# Fitting an antibody Fv to a helical site on a Bacteroidales RNA-binding protein

The site on this RNA-binding protein from Bacteroidales posed a problem of mixed chemistry. Its helices set valine, leucine and isoleucine side chains among acidic and basic ones, so an antibody had to cover nonpolar surface while accommodating charges of both signs. All structures and outcomes here were computed, and none has been tested experimentally.

Target sequence, possibly one domain of the protein: MRRKNTEQIGDIIMQFLRSEGLETPLNQYRLIEAWKDVLGQDIGKYTGEMFIKNQTLHVQIKSSVLKQDLMMSRSNIIKRLNEYVKANVITEIIFH

Starting Fv: VH: DVQLQQSGAELVRPGASVKLSCKASGYNFTKKYLHWVKQTPVHGLEWIGAIYPNVDLTAYSQKFKGKATKTADKSSSTAYMELRSLTSEDSAVYYCTIETDDTHGLEYWGQGTLVTVSS VL: DIVMTQSPKSMSMSVGERVTLSCKASENVNKYLSWYQQKPEQSPKLLIYGISNRLTGVPDRFTGSGSATDFTLTLSSVQAEDLADYYCGQTSDVPFTFGAGTKLELK

Numbering is sequential along each chain. Antibody residues are marked heavy-chain or light-chain, and their contact partners belong to the target. Each variant was built on and compared with the baseline, the best design so far.

## Light-chain Asn30 to Gly and Thr91 to Ser

Changing light-chain Asn30 to Gly and Thr91 to Ser gave a large predicted loss, with no reliable pose. The asparagine in CDR-L1 had lacked a stable target contact, while the threonine in CDR-L3 had hydrogen-bonded to target Lys45 through its backbone. Serine retains that backbone, so altered loop shape was a possible cause.

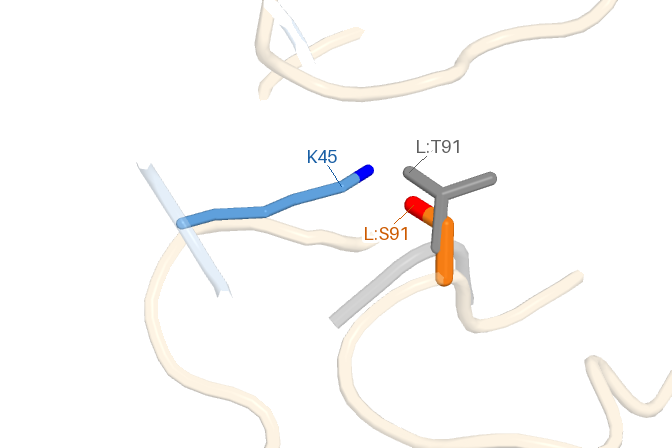
Light-chain Thr91 to Ser near target Lys45, overlaid on the earlier pose, with the old side chain gray, the new one orange and target residues blue. The close-ups each come from a single predicted structure, whose polar contacts are dashed; the description keeps to bonds found in a majority of the models.

## Heavy-chain Tyr52 to Pro

Heavy-chain Tyr52 to Pro made a much poorer predicted binder. This CDR-H2 tyrosine had rested against target Val38, Leu39 and Gly40 and hydrogen-bonded to the Gly40 backbone. The variant could not be placed confidently, perhaps because proline's constrained backbone distorted the loop.

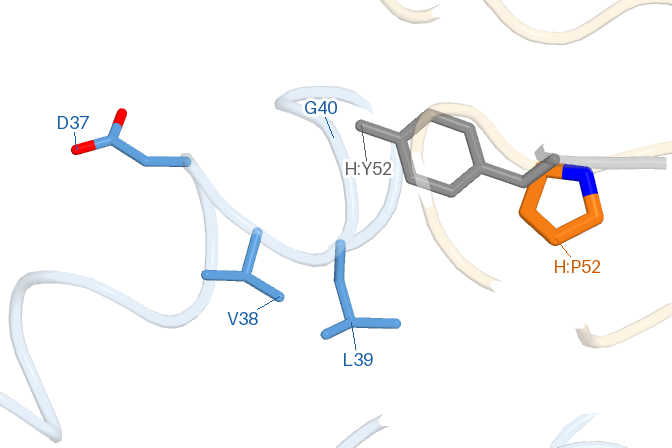
Heavy-chain Tyr52 to Pro, overlaid on the earlier pose beside target Asp37 through Gly40.

## Heavy-chain Tyr33 to Trp

Heavy-chain Tyr33 to Trp, in CDR-H1, brought a predicted gain and became the baseline. Like tyrosine, tryptophan hydrogen-bonded to the backbone of target Leu39 and lay against Asp42, though packing with Leu39 was lost. Salt bridges appeared from heavy-chain Lys32 to target Asp42 and from heavy-chain Lys65 to target Asp69. The larger ring may have reseated the antibody to favor these pairs.

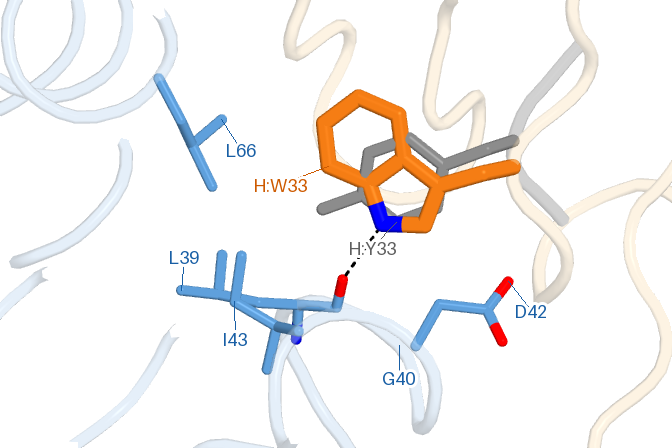
Heavy-chain Tyr33 to Trp with target Leu39, Asp42, Ile43 and Leu66.

## Heavy-chain Lys32 to Arg

A predicted loss followed the change of heavy-chain Lys32 to Arg. The salt bridge with target Asp42 disappeared, and arginine found no lasting partner. Positive charge alone was apparently insufficient, and the broader guanidinium group may have fitted less well.

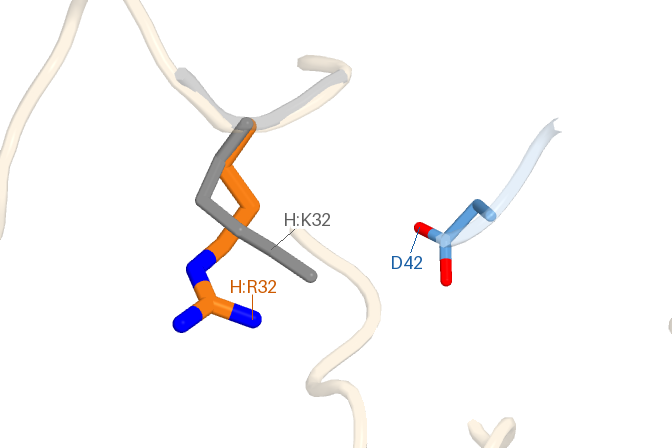
Heavy-chain Lys32 to Arg near target Asp42.

## Heavy-chain Lys32 to Asp and Trp33 to Asn

Together, heavy-chain Lys32 to Asp and Trp33 to Asn caused a large predicted loss and left the pose uncertain. Both original residues had engaged target Asp42. An acid in place of its salt-bridge partner could repel it, and asparagine offers little packing surface, but the two effects were not separated.

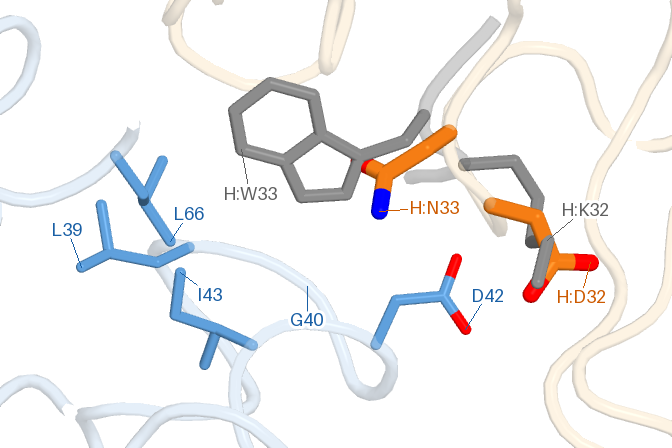
Heavy-chain Lys32 to Asp and Trp33 to Asn, overlaid on the earlier pose near target Leu39 and Asp42.

## Light-chain Ser92 to Tyr and Asp93 to Glu

With light-chain Ser92 changed to Tyr and Asp93 to Glu, the Fv was a far poorer predicted binder without a dependable pose. In CDR-L3, serine had grazed target Tyr46 and aspartate had hydrogen-bonded to target Ser63. Both replacements were larger, so crowding was plausible.

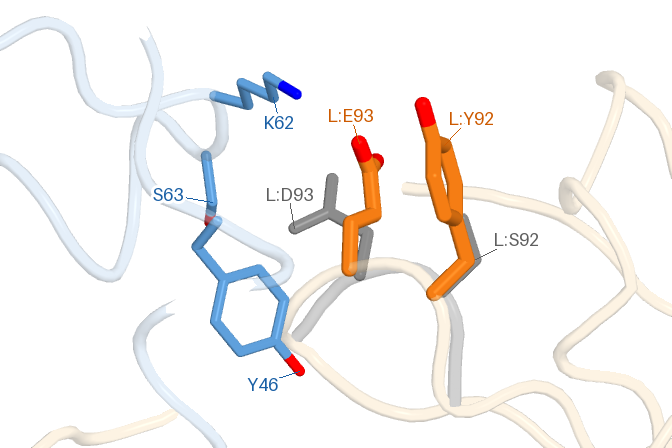
Light-chain Ser92 to Tyr and Asp93 to Glu with target Tyr46, Lys62 and Ser63.

## Light-chain Phe96 to Ile

Light-chain Phe96 to Ile produced a large predicted loss. The CDR-L3 ring had only brushed target Lys45 and Tyr46, and isoleucine made no persistent contact. Heavy-chain Lys32 and Trp33 also lost their contacts with target Asp42, suggesting that phenylalanine helped support the neighboring heavy-chain loops.

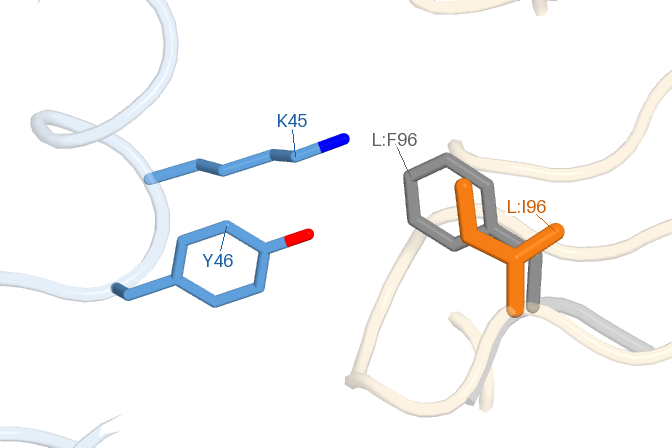
Light-chain Phe96 to Ile near target Lys45 and Tyr46.

## Heavy-chain Tyr52 to Lys

The predicted loss from heavy-chain Tyr52 to Lys was large, and no trustworthy pose emerged. Tyrosine had covered target Val38 through Gly40, an uncharged stretch where burying a lysine's charge would probably be costly.

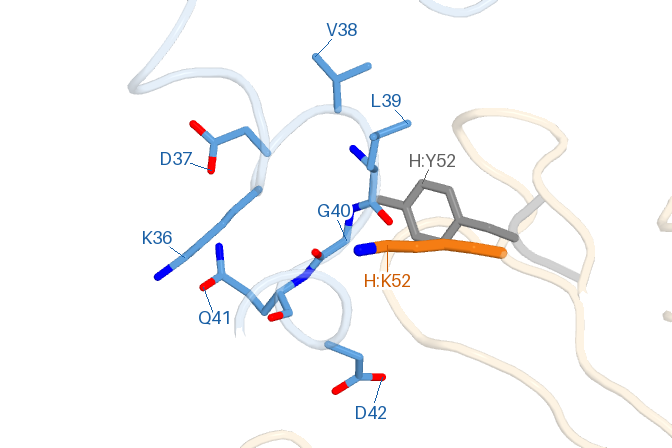
Heavy-chain Tyr52 to Lys, overlaid on the earlier pose along target Lys36 through Asp42.

## Heavy-chain Asn54 to Tyr and Ala59 to Val

Heavy-chain Asn54 to Tyr and Ala59 to Val, both in CDR-H2, made a better predicted binder and were carried forward. Tyrosine traded asparagine's hydrogen bonds to target Val38 and Arg80 for packing against both, keeping only the bond from its own backbone to Arg80. Valine sat against target Asp69, as alanine had. Added nonpolar surface may have helped at either position.

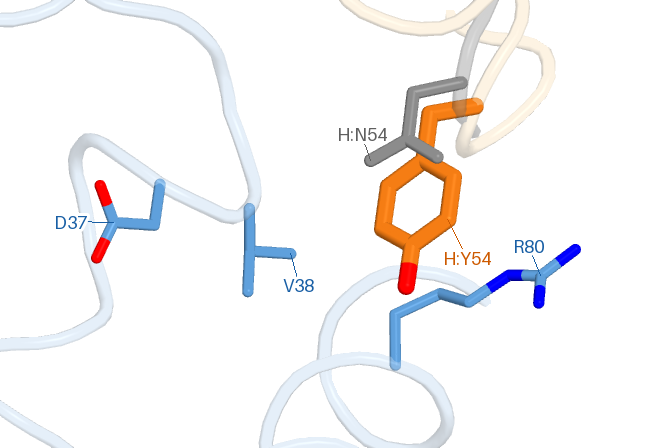
Heavy-chain Asn54 to Tyr with target Asp37, Val38 and Arg80.

## Heavy-chain Val59 to Ala

Returning heavy-chain Val59 to Ala gave a predicted loss. Packing against target Asp69 dwindled to a faint touch. This isolated a contribution from valine, whose extra methyl groups probably filled space that alanine left open.

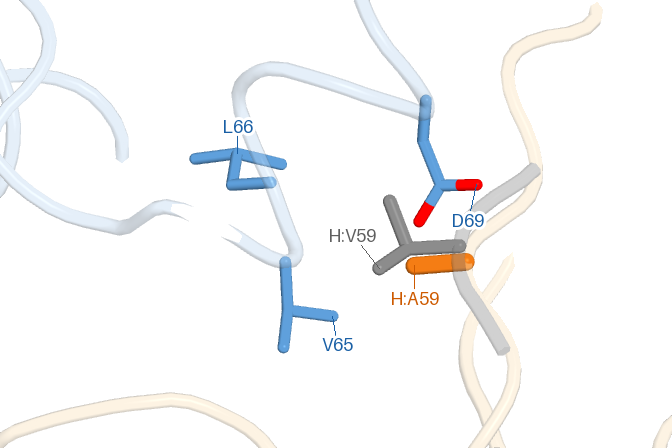
Heavy-chain Val59 to Ala near target Val65, Leu66 and Asp69.

## Heavy-chain Tyr52 to His

Heavy-chain Tyr52 to His was a much poorer predicted binder. Histidine kept the packing with target Leu39 and the hydrogen bond to the Gly40 backbone, but lost tyrosine's contacts with Val38. Heavy-chain Lys32 and Trp33 again disengaged from target Asp42, so the polar ring may have disturbed CDR-H1 as well.

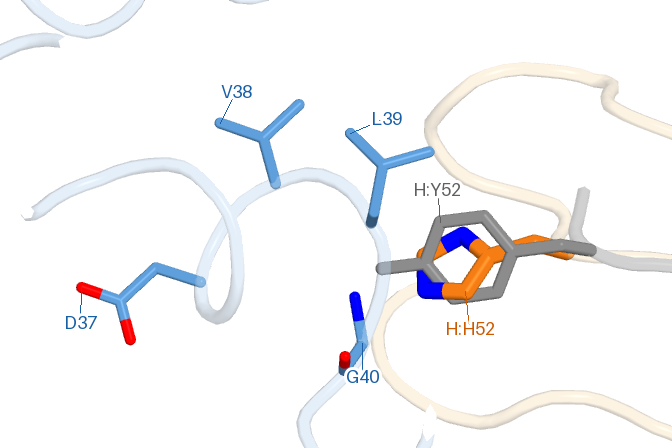
Heavy-chain Tyr52 to His beside target Asp37 through Gly40.

## Light-chain Pro95 to Glu

Light-chain Pro95 to Glu left the prediction essentially level and was not kept. Glutamate, in CDR-L3, packed against target Val65, which proline had only skimmed. Other packing appeared too, possibly offset by the broken salt bridge between heavy-chain Lys32 and target Asp42.

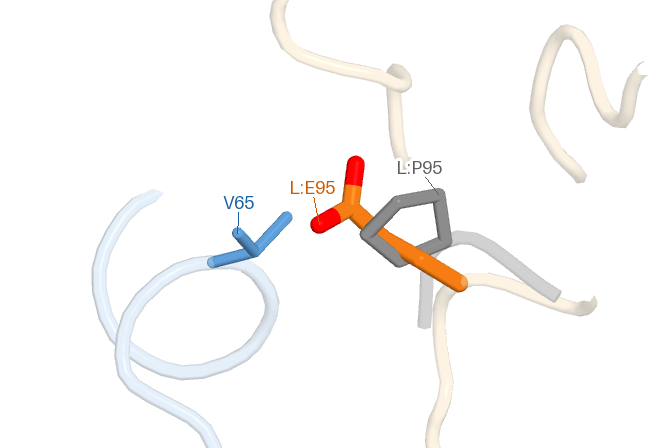
Light-chain Pro95 to Glu beside target Val65.

## Heavy-chain Asp56 to Trp and light-chain Tyr32 to Glu

Combining heavy-chain Asp56 to Trp with light-chain Tyr32 to Glu led to a large predicted loss. In CDR-H2, tryptophan made only marginal contact with target Ser73 and Asn76, as aspartate had. In CDR-L1, glutamate replaced tyrosine's packing on target Lys45 with a salt bridge. These contacts did not explain the loss.

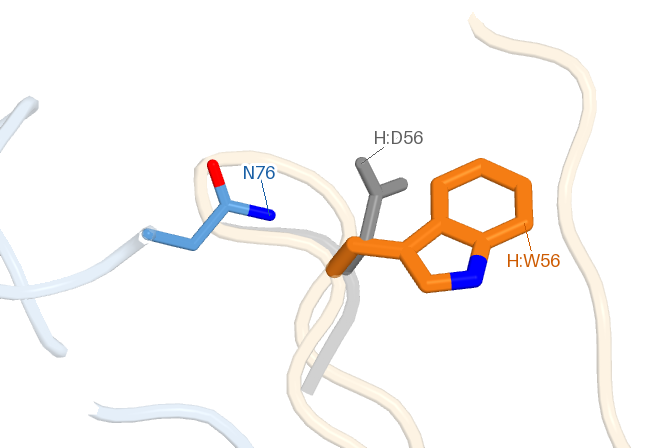
Heavy-chain Asp56 to Trp near target Asn76.

## Heavy-chain Trp33 to Phe and Tyr54 to Asn

Heavy-chain Trp33 to Phe with Tyr54 to Asn gave a poorer predicted binder. Phenylalanine contacted target Asp42 and Ile43 but lacked a donor for the Leu39 backbone. Asparagine regained its hydrogen bond to target Val38 while giving up tyrosine's packing on Val38 and Arg80. Either change could have been responsible.

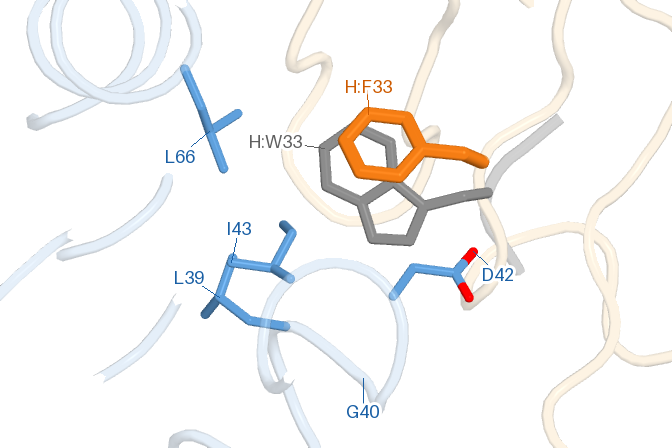
Heavy-chain Trp33 to Phe with target Leu39, Asp42 and Ile43.

## Heavy-chain Tyr52 to Ala

Heavy-chain Tyr52 to Ala yielded a predicted gain and became the baseline. Alanine gave up tyrosine's packing and hydrogen bonds along target Val38 through Gly40, retaining slight contact with Leu39. However, heavy-chain Lys31 gained a salt bridge to target Asp37 and a backbone hydrogen bond with Gln41, while heavy-chain Trp33 reached target Ile43, Tyr46 and Leu66. Heavy-chain Val59 shifted from target Asp69 to Leu66.

Removing the ring apparently let CDR-H1 settle closer. Alanine may have offered that room without proline's rigidity or the polarity of lysine and histidine.

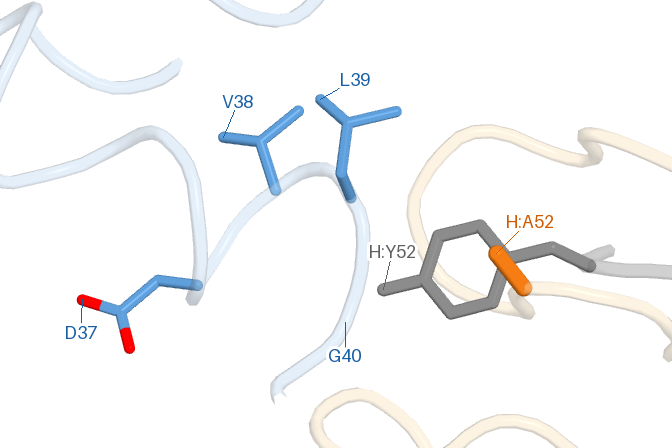
Heavy-chain Tyr52 to Ala beside target Asp37 through Gly40.

## Heavy-chain Trp33 to Tyr and Val59 to Ala

Reverting heavy-chain Trp33 to Tyr and Val59 to Ala caused a large predicted loss. Tyrosine kept the hydrogen bonds but no longer packed against target Ile43, Tyr46 or Leu66, and alanine loosened valine's contact with Leu66. Both changes thus withdrew from the same nonpolar patch, a likely cost.

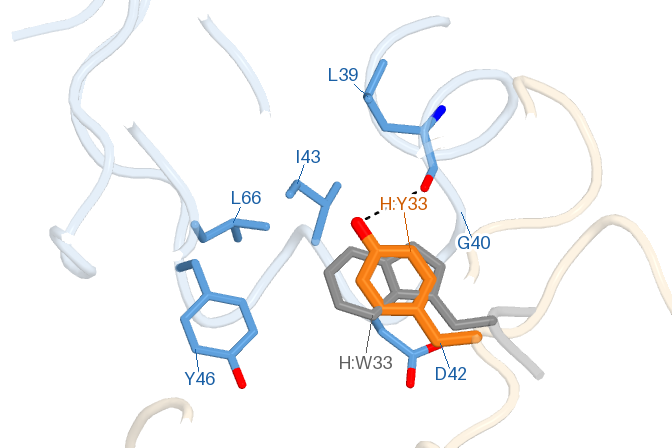
Heavy-chain Trp33 to Tyr with target Leu39, Asp42, Ile43, Tyr46 and Leu66.

## Heavy-chain Trp33 to Phe

On its own, heavy-chain Trp33 to Phe made little predicted difference and was not adopted. Phenylalanine held target Asp42 but lost the Leu39 hydrogen bond and the packing with Ile43, Tyr46 and Leu66. Light-chain Val94 picked up target Leu66, perhaps compensating. The indole's hydrogen bond therefore seemed dispensable in this setting.

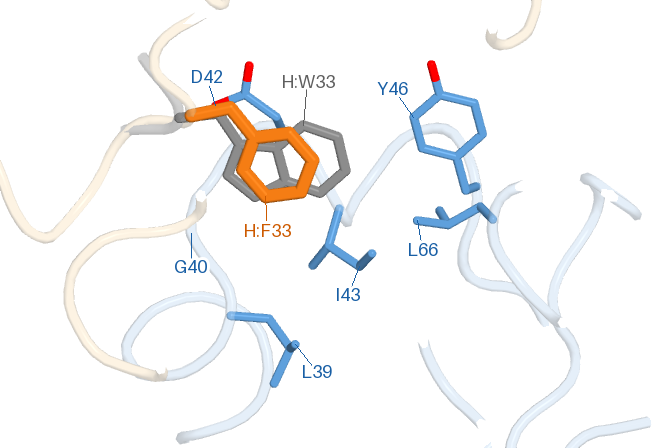
Heavy-chain Trp33 to Phe among target Leu39, Asp42, Ile43, Tyr46 and Leu66.

## Light-chain Tyr32 to Asp and Ser92 to Ala

Light-chain Tyr32 to Asp with Ser92 to Ala scarcely moved the prediction, and the baseline stood. Aspartate lost tyrosine's packing on target Lys45 without forming a salt bridge, and alanine grazed target Tyr46 as serine had. Neither original side chain appeared essential here.

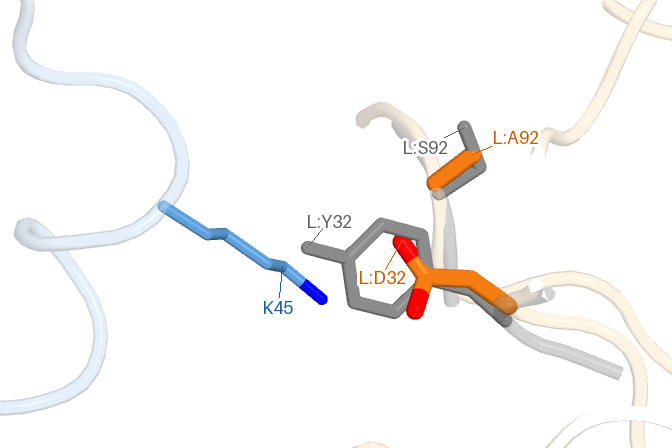
Light-chain Tyr32 to Asp and Ser92 to Ala, shown with target Lys45.

## The final design and what this target wants

The best design carried heavy-chain Tyr33 to Trp, Tyr52 to Ala, Asn54 to Tyr and Ala59 to Val. It was a far better predicted binder than the start, with a confidently modelled interface.

Final Fv: VH: DVQLQQSGAELVRPGASVKLSCKASGYNFTKKWLHWVKQTPVHGLEWIGAIAPYVDLTVYSQKFKGKATKTADKSSSTAYMELRSLTSEDSAVYYCTIETDDTHGLEYWGQGTLVTVSS VL: DIVMTQSPKSMSMSVGERVTLSCKASENVNKYLSWYQQKPEQSPKLLIYGISNRLTGVPDRFTGSGSATDFTLTLSSVQAEDLADYYCGQTSDVPFTFGAGTKLELK

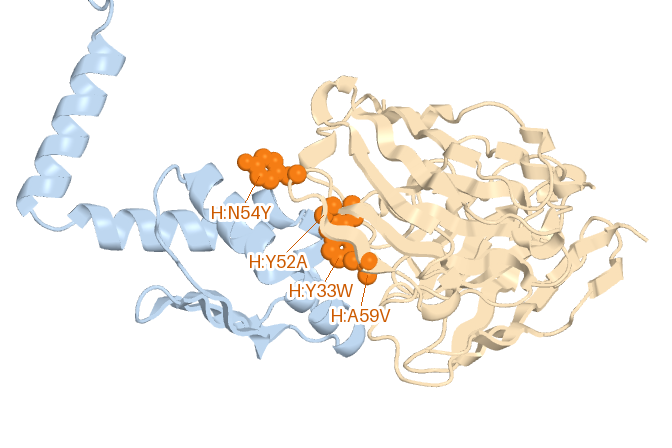
The final complex, with the target pale blue, the binder pale orange and side chains that differ from the start as orange spheres.

The predictions favored an interface carried mainly by CDR-H1 and CDR-H2. Heavy-chain position 33 suited Trp against target Asp42, Ile43, Tyr46 and Leu66, with Phe comparable in the final setting. Heavy-chain position 52 did best with a small nonpolar Ala, and position 59 with Val. Heavy-chain Tyr54, never isolated as a change, joined Val55 in covering target Val38 and Arg80. Heavy-chain Lys31, Lys32 and Lys65 paired with target Asp37, Asp42 and Asp69, respectively, while heavy-chain Asp56 and Glu99 met target Arg80 and Lys45.

The predictions argued against Pro, Lys or His at heavy-chain 52, Arg at heavy-chain 32, and Ile in place of light-chain Phe96. They also disfavored enlarging light-chain positions 92 and 93 together. No light-chain change tried brought a predicted gain, so the modelled preference was to keep those loops and refine the heavy chain's fit.